User: Here is an antibody Fv and its target, molybdopterin-guanine dinucleotide biosynthesis protein B.

Target: MKVVGFCGYSGSGKTTLVEQLVARLRLAGHRVSVVKHAHHEFDIDQPGKDSHRHRAAGAYEVVIASNRRLAKIREYDVEADPNPHQLIAELSDADWVLVEGFKHADLLKIEIWRAETGQRVQYPHDPFVVAIATDSPEALPSPTQLPVLDLNDADAVTAFLIRQAARHDYRSPYDDADNEAAYVAPAADAEPARRAGAAARRHDGAG

Starting Fv: VH: EVKLVESGPELKKPGETVKISCKASGFTFTNYPMNWVKQAPGKGLKWMGWINFDTGRLTYADDFKGRFAFSLETSASTAYLQINNLKNEDTATYFCARNRRNLGGFAYWGQGTTLTVSS VL: DIVMTQAPATLSVTPGDRVSLSCRASQSISYRLYWYQQKSHESPRLLLKYATSSESGIPSRFSGSGSGSDFTLTINSVEPEDVGMYYCQNSESGLTTFGGGTKLEIK

How does it sit?

Model: All structures and outcomes here are computed, not measured, so real binding may differ. Numbering is sequential along each chain, and residues without a chain label are the target's.

Heavy-chain CDR2 lies along Tyr123 to Val129, while heavy-chain CDR3 reaches Asp106, Pro173 and Glu180. The light chain covers Asp81 to His85, His104 and Tyr174.

User: Do heavy-chain R100Y and light-chain Y50N leave affinity intact?

Model: No, predicted affinity drops sharply, and the model cannot place the antibody reliably. Light-chain Tyr50 rests against His85, Pro173 and Tyr174, whereas heavy-chain Arg100 only grazes the target. Losing that ring may be the cost, but neither replacement is tested alone.

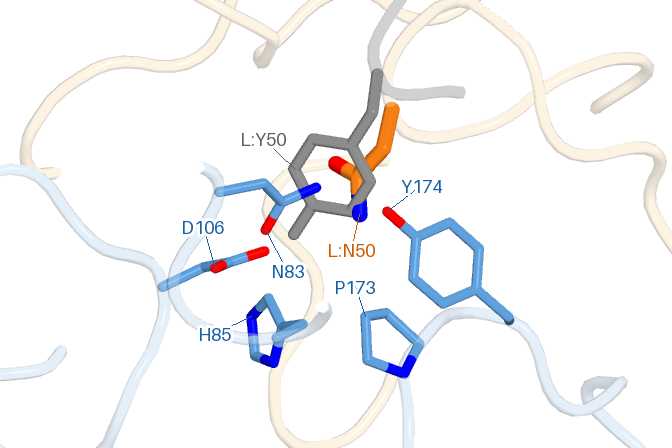
Light-chain Y50N near His85, Pro173 and Tyr174, with the old side chain gray, the new one orange and target residues blue. In every panel, a dashed line is a polar contact in that particular model; the text follows the consensus of the predictions, so the two can differ.

User: Any binding penalty from heavy-chain G26W with light-chain L95R?

Model: None predicted, and no bonus either. The old residues only brush Ala181 and His125, respectively, and neither larger side chain finds a lasting partner.

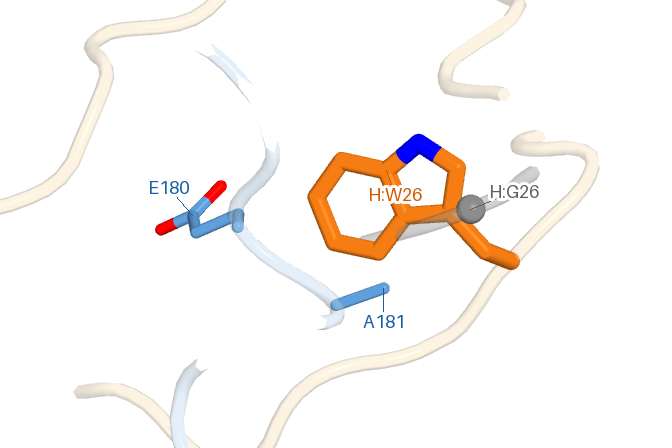
Heavy-chain G26W near Glu180 and Ala181.

User: Before I order heavy-chain R57A with light-chain S30Y, do they hurt binding?

Model: No, the prediction is essentially neutral. Heavy-chain Ala57 gives up arginine's hydrogen bonds to the backbone of Tyr123, Asp126 and Val129. Light-chain Tyr30 still packs against Asp81 but lacks serine's hydrogen bond. The contacts don't explain why these losses are tolerated.

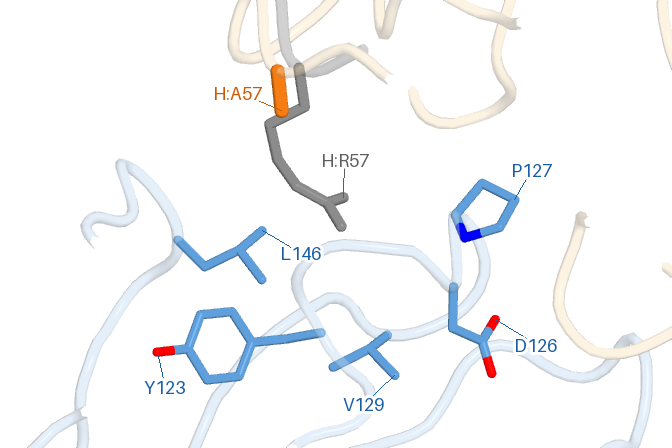
Heavy-chain R57A beside Tyr123, Asp126, Val129 and Leu146.

User: Does affinity survive heavy-chain P33A?

Model: Yes, modelled affinity is intact. Packing against Pro127 dwindles, while heavy-chain Tyr32 and Tyr108 gain hydrogen bonds to Glu180 and Asp178, perhaps compensating. The starting design remains the incumbent.

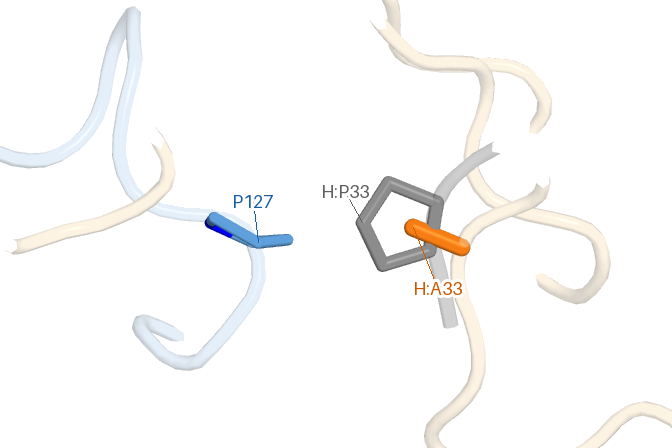
Heavy-chain P33A beside Pro127.

User: Any penalty from light-chain Y31K/Y50W?

Model: Yes, a large predicted penalty, with no dependable pose. Light-chain Tyr31 normally lies across Pro82, Asn83 and Pro84, a surface that may suit a ring better than lysine. Both pairs replacing light-chain Tyr50 fare badly, hinting that its shape matters, though the accompanying replacements could be responsible.

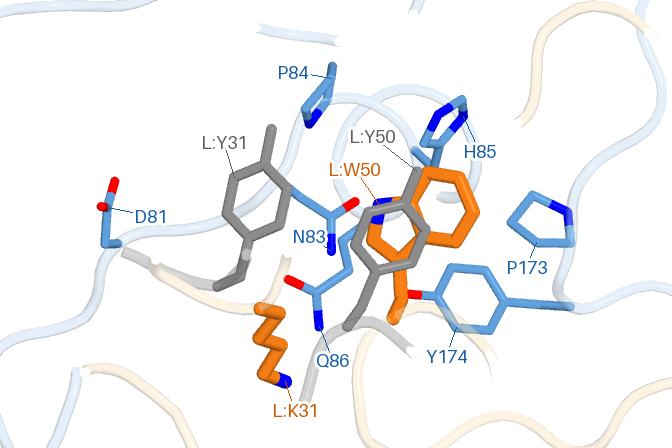
Light-chain Y31K/Y50W near Asn83, Pro84, His85, Pro173 and Tyr174.

User: Would light-chain R32Q hurt binding?

Model: No, it is predicted to help, and this round gives a new incumbent. Arginine only packs against His104; glutamine hydrogen-bonds to its backbone and packs against Asp106. Light-chain Tyr31 also gains a hydrogen bond to Asp106, although light-chain Glu92 loses His104. A shorter, neutral amide seems to fit this polar loop better.

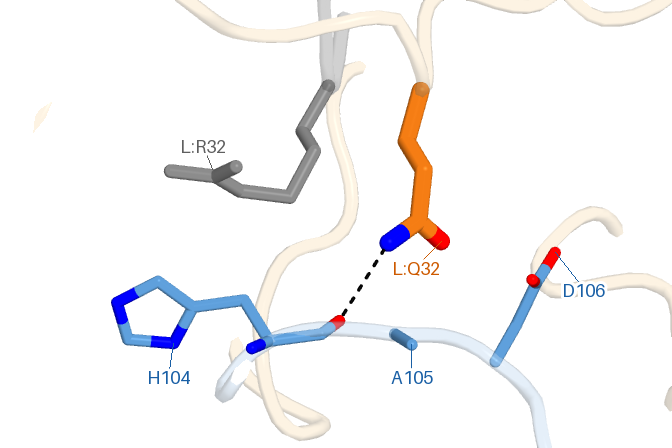
Light-chain R32Q beside His104, Ala105 and Asp106.

User: Do heavy-chain L103R and light-chain G94L leave affinity intact?

Model: No, computed affinity falls steeply. Heavy-chain Arg103 keeps leucine's Pro173 contact and adds Asp106 and Phe128, while light-chain Leu94 presses against His125. But the pose shifts, hydrogen bonds to His85 and His104 disappear, and heavy-chain Arg101 approaches the likewise positive Arg171. The added bulk may displace the antibody.

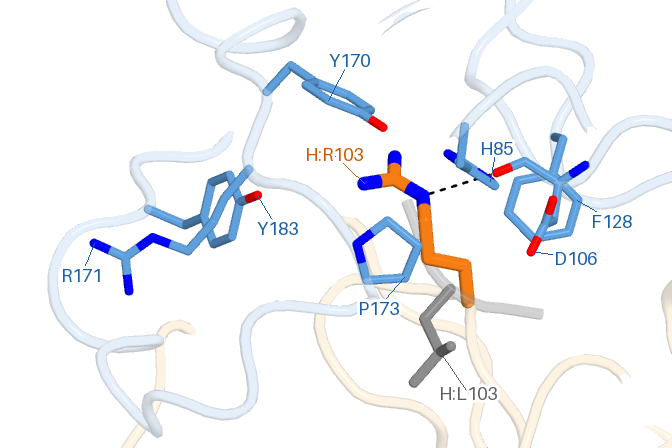
Heavy-chain L103R among Asp106, Phe128 and Pro173.

User: Is there a penalty for heavy-chain F29Y/T55S?

Model: None; the model expects a bonus, so both join the incumbent. Heavy-chain position 29 has no stable target contact before or after, and position 55 goes from brushing Gln145 and Leu146 to brushing only Gln145. The contacts leave this gain unexplained.

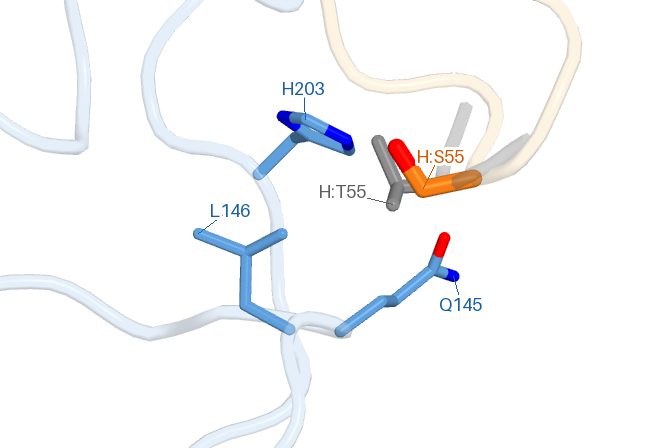
Heavy-chain T55S near Gln145 and Leu146.

User: Before I order heavy-chain F27R with light-chain Q32K, do they hurt?

Model: Yes, predicted binding suffers. Heavy-chain Arg27 packs against Glu180 as phenylalanine does, gaining no salt bridge. Light-chain Lys32 loses glutamine's bond to the His104 backbone and its packing against Asp106. That fits a preference for the amide over long, positive side chains, though either replacement could contribute.

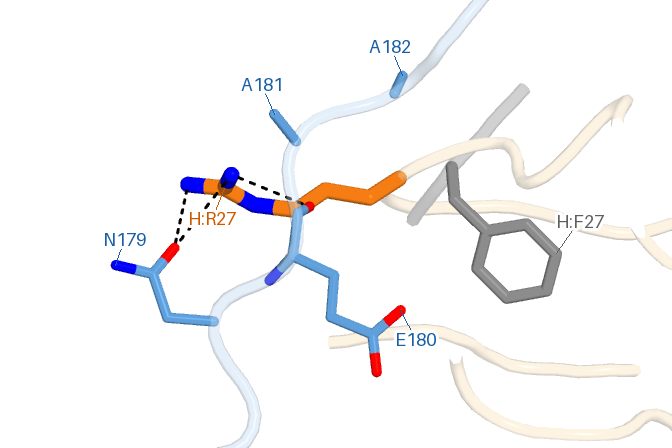
Heavy-chain F27R beside Glu180.

User: Does affinity hold with heavy-chain Y32F/W50T?

Model: Yes, it holds in the prediction. Heavy-chain Phe32 keeps tyrosine's packing against Leu108 and Phe128, so the hydroxyl looks dispensable. Heavy-chain Thr50 loses tryptophan's contact with His125, Asp126 and Pro127, at surprisingly little apparent cost. The incumbent stays.

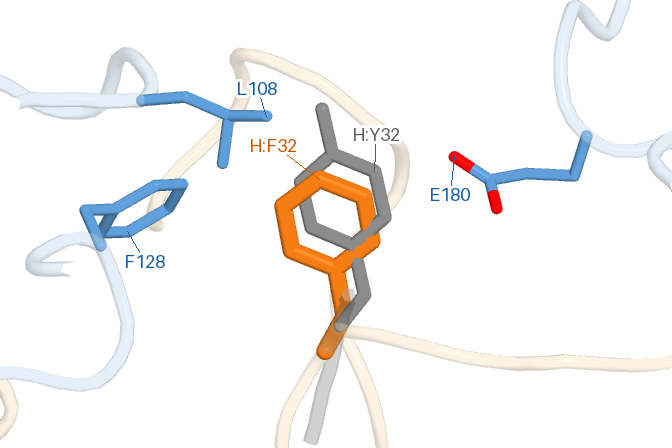
Heavy-chain Y32F near Leu108 and Phe128.

User: Any penalty from heavy-chain L103I with light-chain G94A?

Model: Yes, a predicted penalty. Isoleucine still meets Pro173, and alanine packs against His125, which glycine only skims. However, the pose moves, breaking hydrogen bonds from heavy-chain Arg100 to the Pro173 backbone and from light-chain Ser93 to His104.

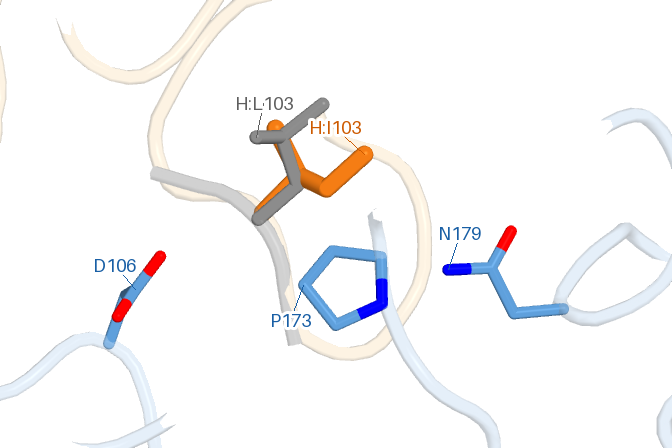
Heavy-chain L103I, from the paired replacement, near Asp106, Pro173 and Asn179.

User: Does heavy-chain L103I hurt on its own?

Model: Yes, modelled binding suffers badly, more than in the previous round. The Pro173 contact persists, but light-chain Tyr31 and Gln32 both lose hold of Asp106. Isoleucine branches closer to the backbone than leucine and may disturb how the loops fit together. Light-chain G94A apparently softens the damage.

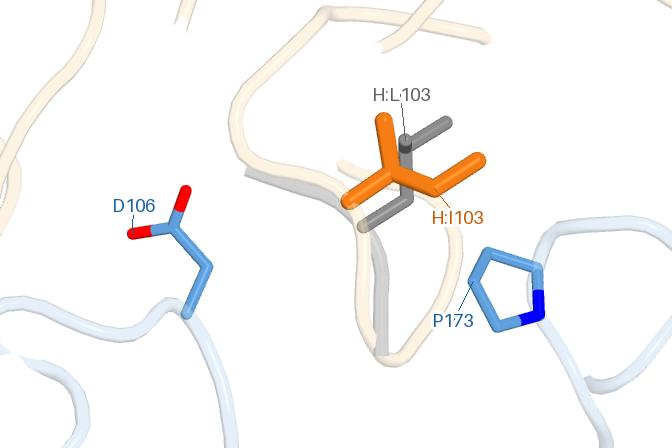
Heavy-chain L103I alone, near Asp106 and Pro173.

User: Does light-chain Y34D/S53M leave affinity intact?

Model: Predicted affinity actually increases, and both enter the incumbent. Light-chain Asp34 gives up tyrosine's faint contact with Asp106. Light-chain Met53 covers Pro173 as well as the Tyr174 that serine touches, plausibly because a longer nonpolar side chain suits those rings. The pose shifts too: heavy-chain Tyr29 now packs against Arg167 and bonds to its backbone, while heavy-chain Asn31 and Tyr32 leave Leu108. Neither replacement can take sole credit.

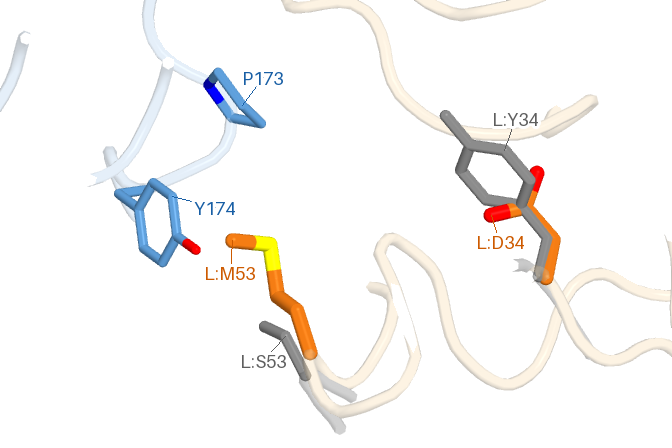
Light-chain Y34D/S53M near Pro173 and Tyr174, with the old binder laid onto the new pose.

User: Any penalty from heavy-chain R57K with light-chain L95I?

Model: Yes, the model expects one. Lysine keeps the backbone bonds to Tyr123 and Asp126 but misses Val129. Isoleucine loses leucine's packing against His104 and scarcely reaches His125, and the pose shifts. Since heavy-chain R57A and light-chain L95R are each tolerated in earlier pairs, the cause is uncertain.

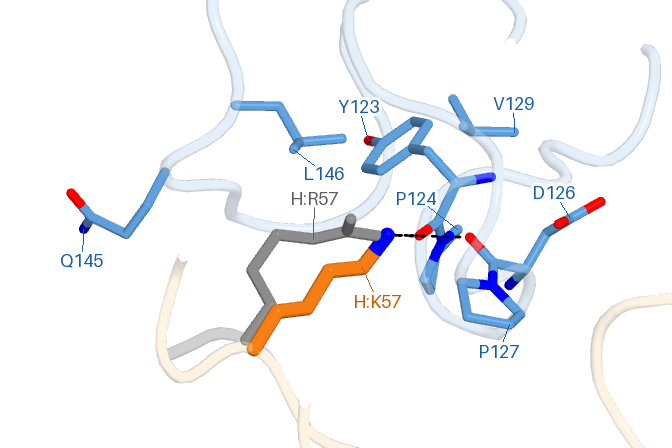
Heavy-chain R57K beside Tyr123, Asp126 and Val129.

User: Before heavy-chain G56A goes on the order sheet, does it hurt?

Model: No, it is predicted to be essentially neutral. Neither glycine nor alanine makes lasting contact with the target.

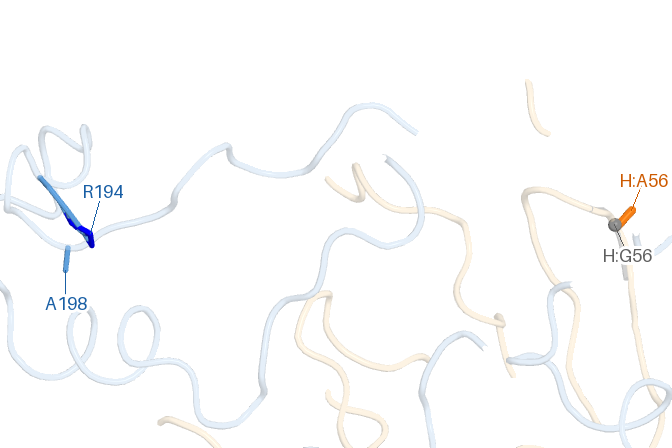
Heavy-chain G56A with Arg194 and Ala198.

User: Does heavy-chain S55K preserve affinity?

Model: Yes, computed affinity is intact. Lysine, like serine, just grazes Gln145. The pose shifts and heavy-chain Asp54 forms a salt bridge with Arg167, without evident benefit.

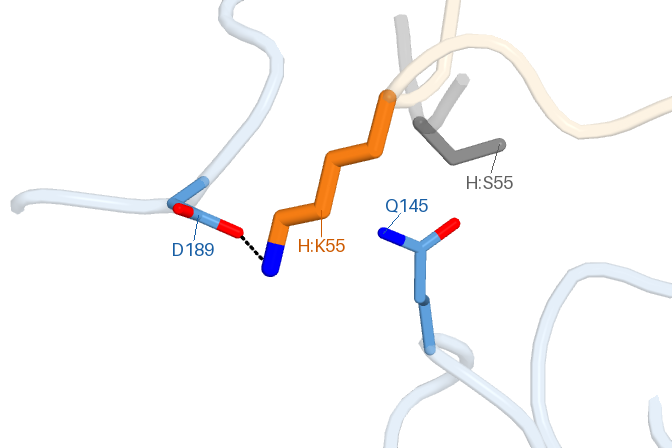
Heavy-chain S55K near Gln145 and Asp189.

User: Any penalty from light-chain Y31F?

Model: None predicted, and no bonus. Phenylalanine covers Pro82, Asn83 and Pro84 just as tyrosine does, suggesting that the ring does the work in this pose. The incumbent is unchanged.

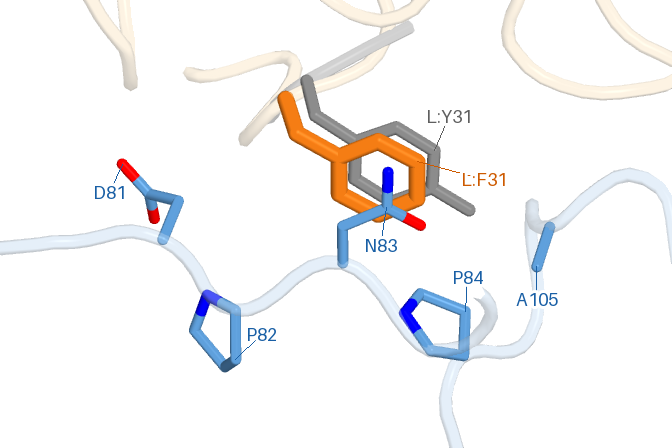
Light-chain Y31F against Pro82, Asn83 and Pro84.

User: Which design comes out best?

Model: The one carrying heavy-chain F29Y/T55S and light-chain R32Q/Y34D/S53M. It is predicted to bind far better than the start, with a confidently modelled interface.

Final Fv: VH: EVKLVESGPELKKPGETVKISCKASGFTYTNYPMNWVKQAPGKGLKWMGWINFDSGRLTYADDFKGRFAFSLETSASTAYLQINNLKNEDTATYFCARNRRNLGGFAYWGQGTTLTVSS VL: DIVMTQAPATLSVTPGDRVSLSCRASQSISYQLDWYQQKSHESPRLLLKYATMSESGIPSRFSGSGSGSDFTLTINSVEPEDVGMYYCQNSESGLTTFGGGTKLEIK

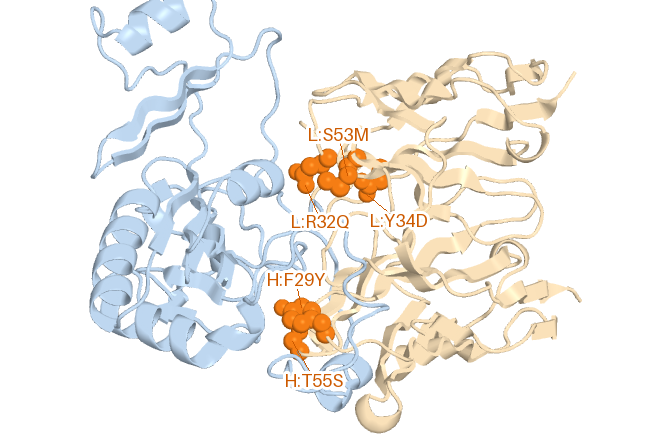
The whole final complex, with the target pale blue, the binder pale orange and side chains that differ from the start as orange spheres.

User: What does this target want from a binder?

Model: The predictions favor a snug fit around His104, Asp106 and Pro173. The clearest preferences are glutamine at light-chain 32, bonding to the His104 backbone, and leucine at heavy-chain 103, which ends up against Asp106 and Phe128.

Evidence from pairs also favors tyrosine at light-chain 50 against His85 and Pro173, and methionine at light-chain 53 over Pro173 and Tyr174, together with light-chain Asp34. Heavy-chain Tyr29, introduced with Ser55, finishes against Arg167. At light-chain 31, either tyrosine or phenylalanine serves to cover Pro82 to Pro84.

Heavy-chain 33, 55 and 56 tolerate the replacements tried, and even the well-connected heavy-chain Trp50 and Arg57 can be lost in some combinations. The predictions argue against isoleucine at heavy-chain 103 and long, positive side chains at light-chain 32. Less certainly, they discourage replacing light-chain Tyr50 or adding bulk at heavy-chain 103 and light-chain 94 together.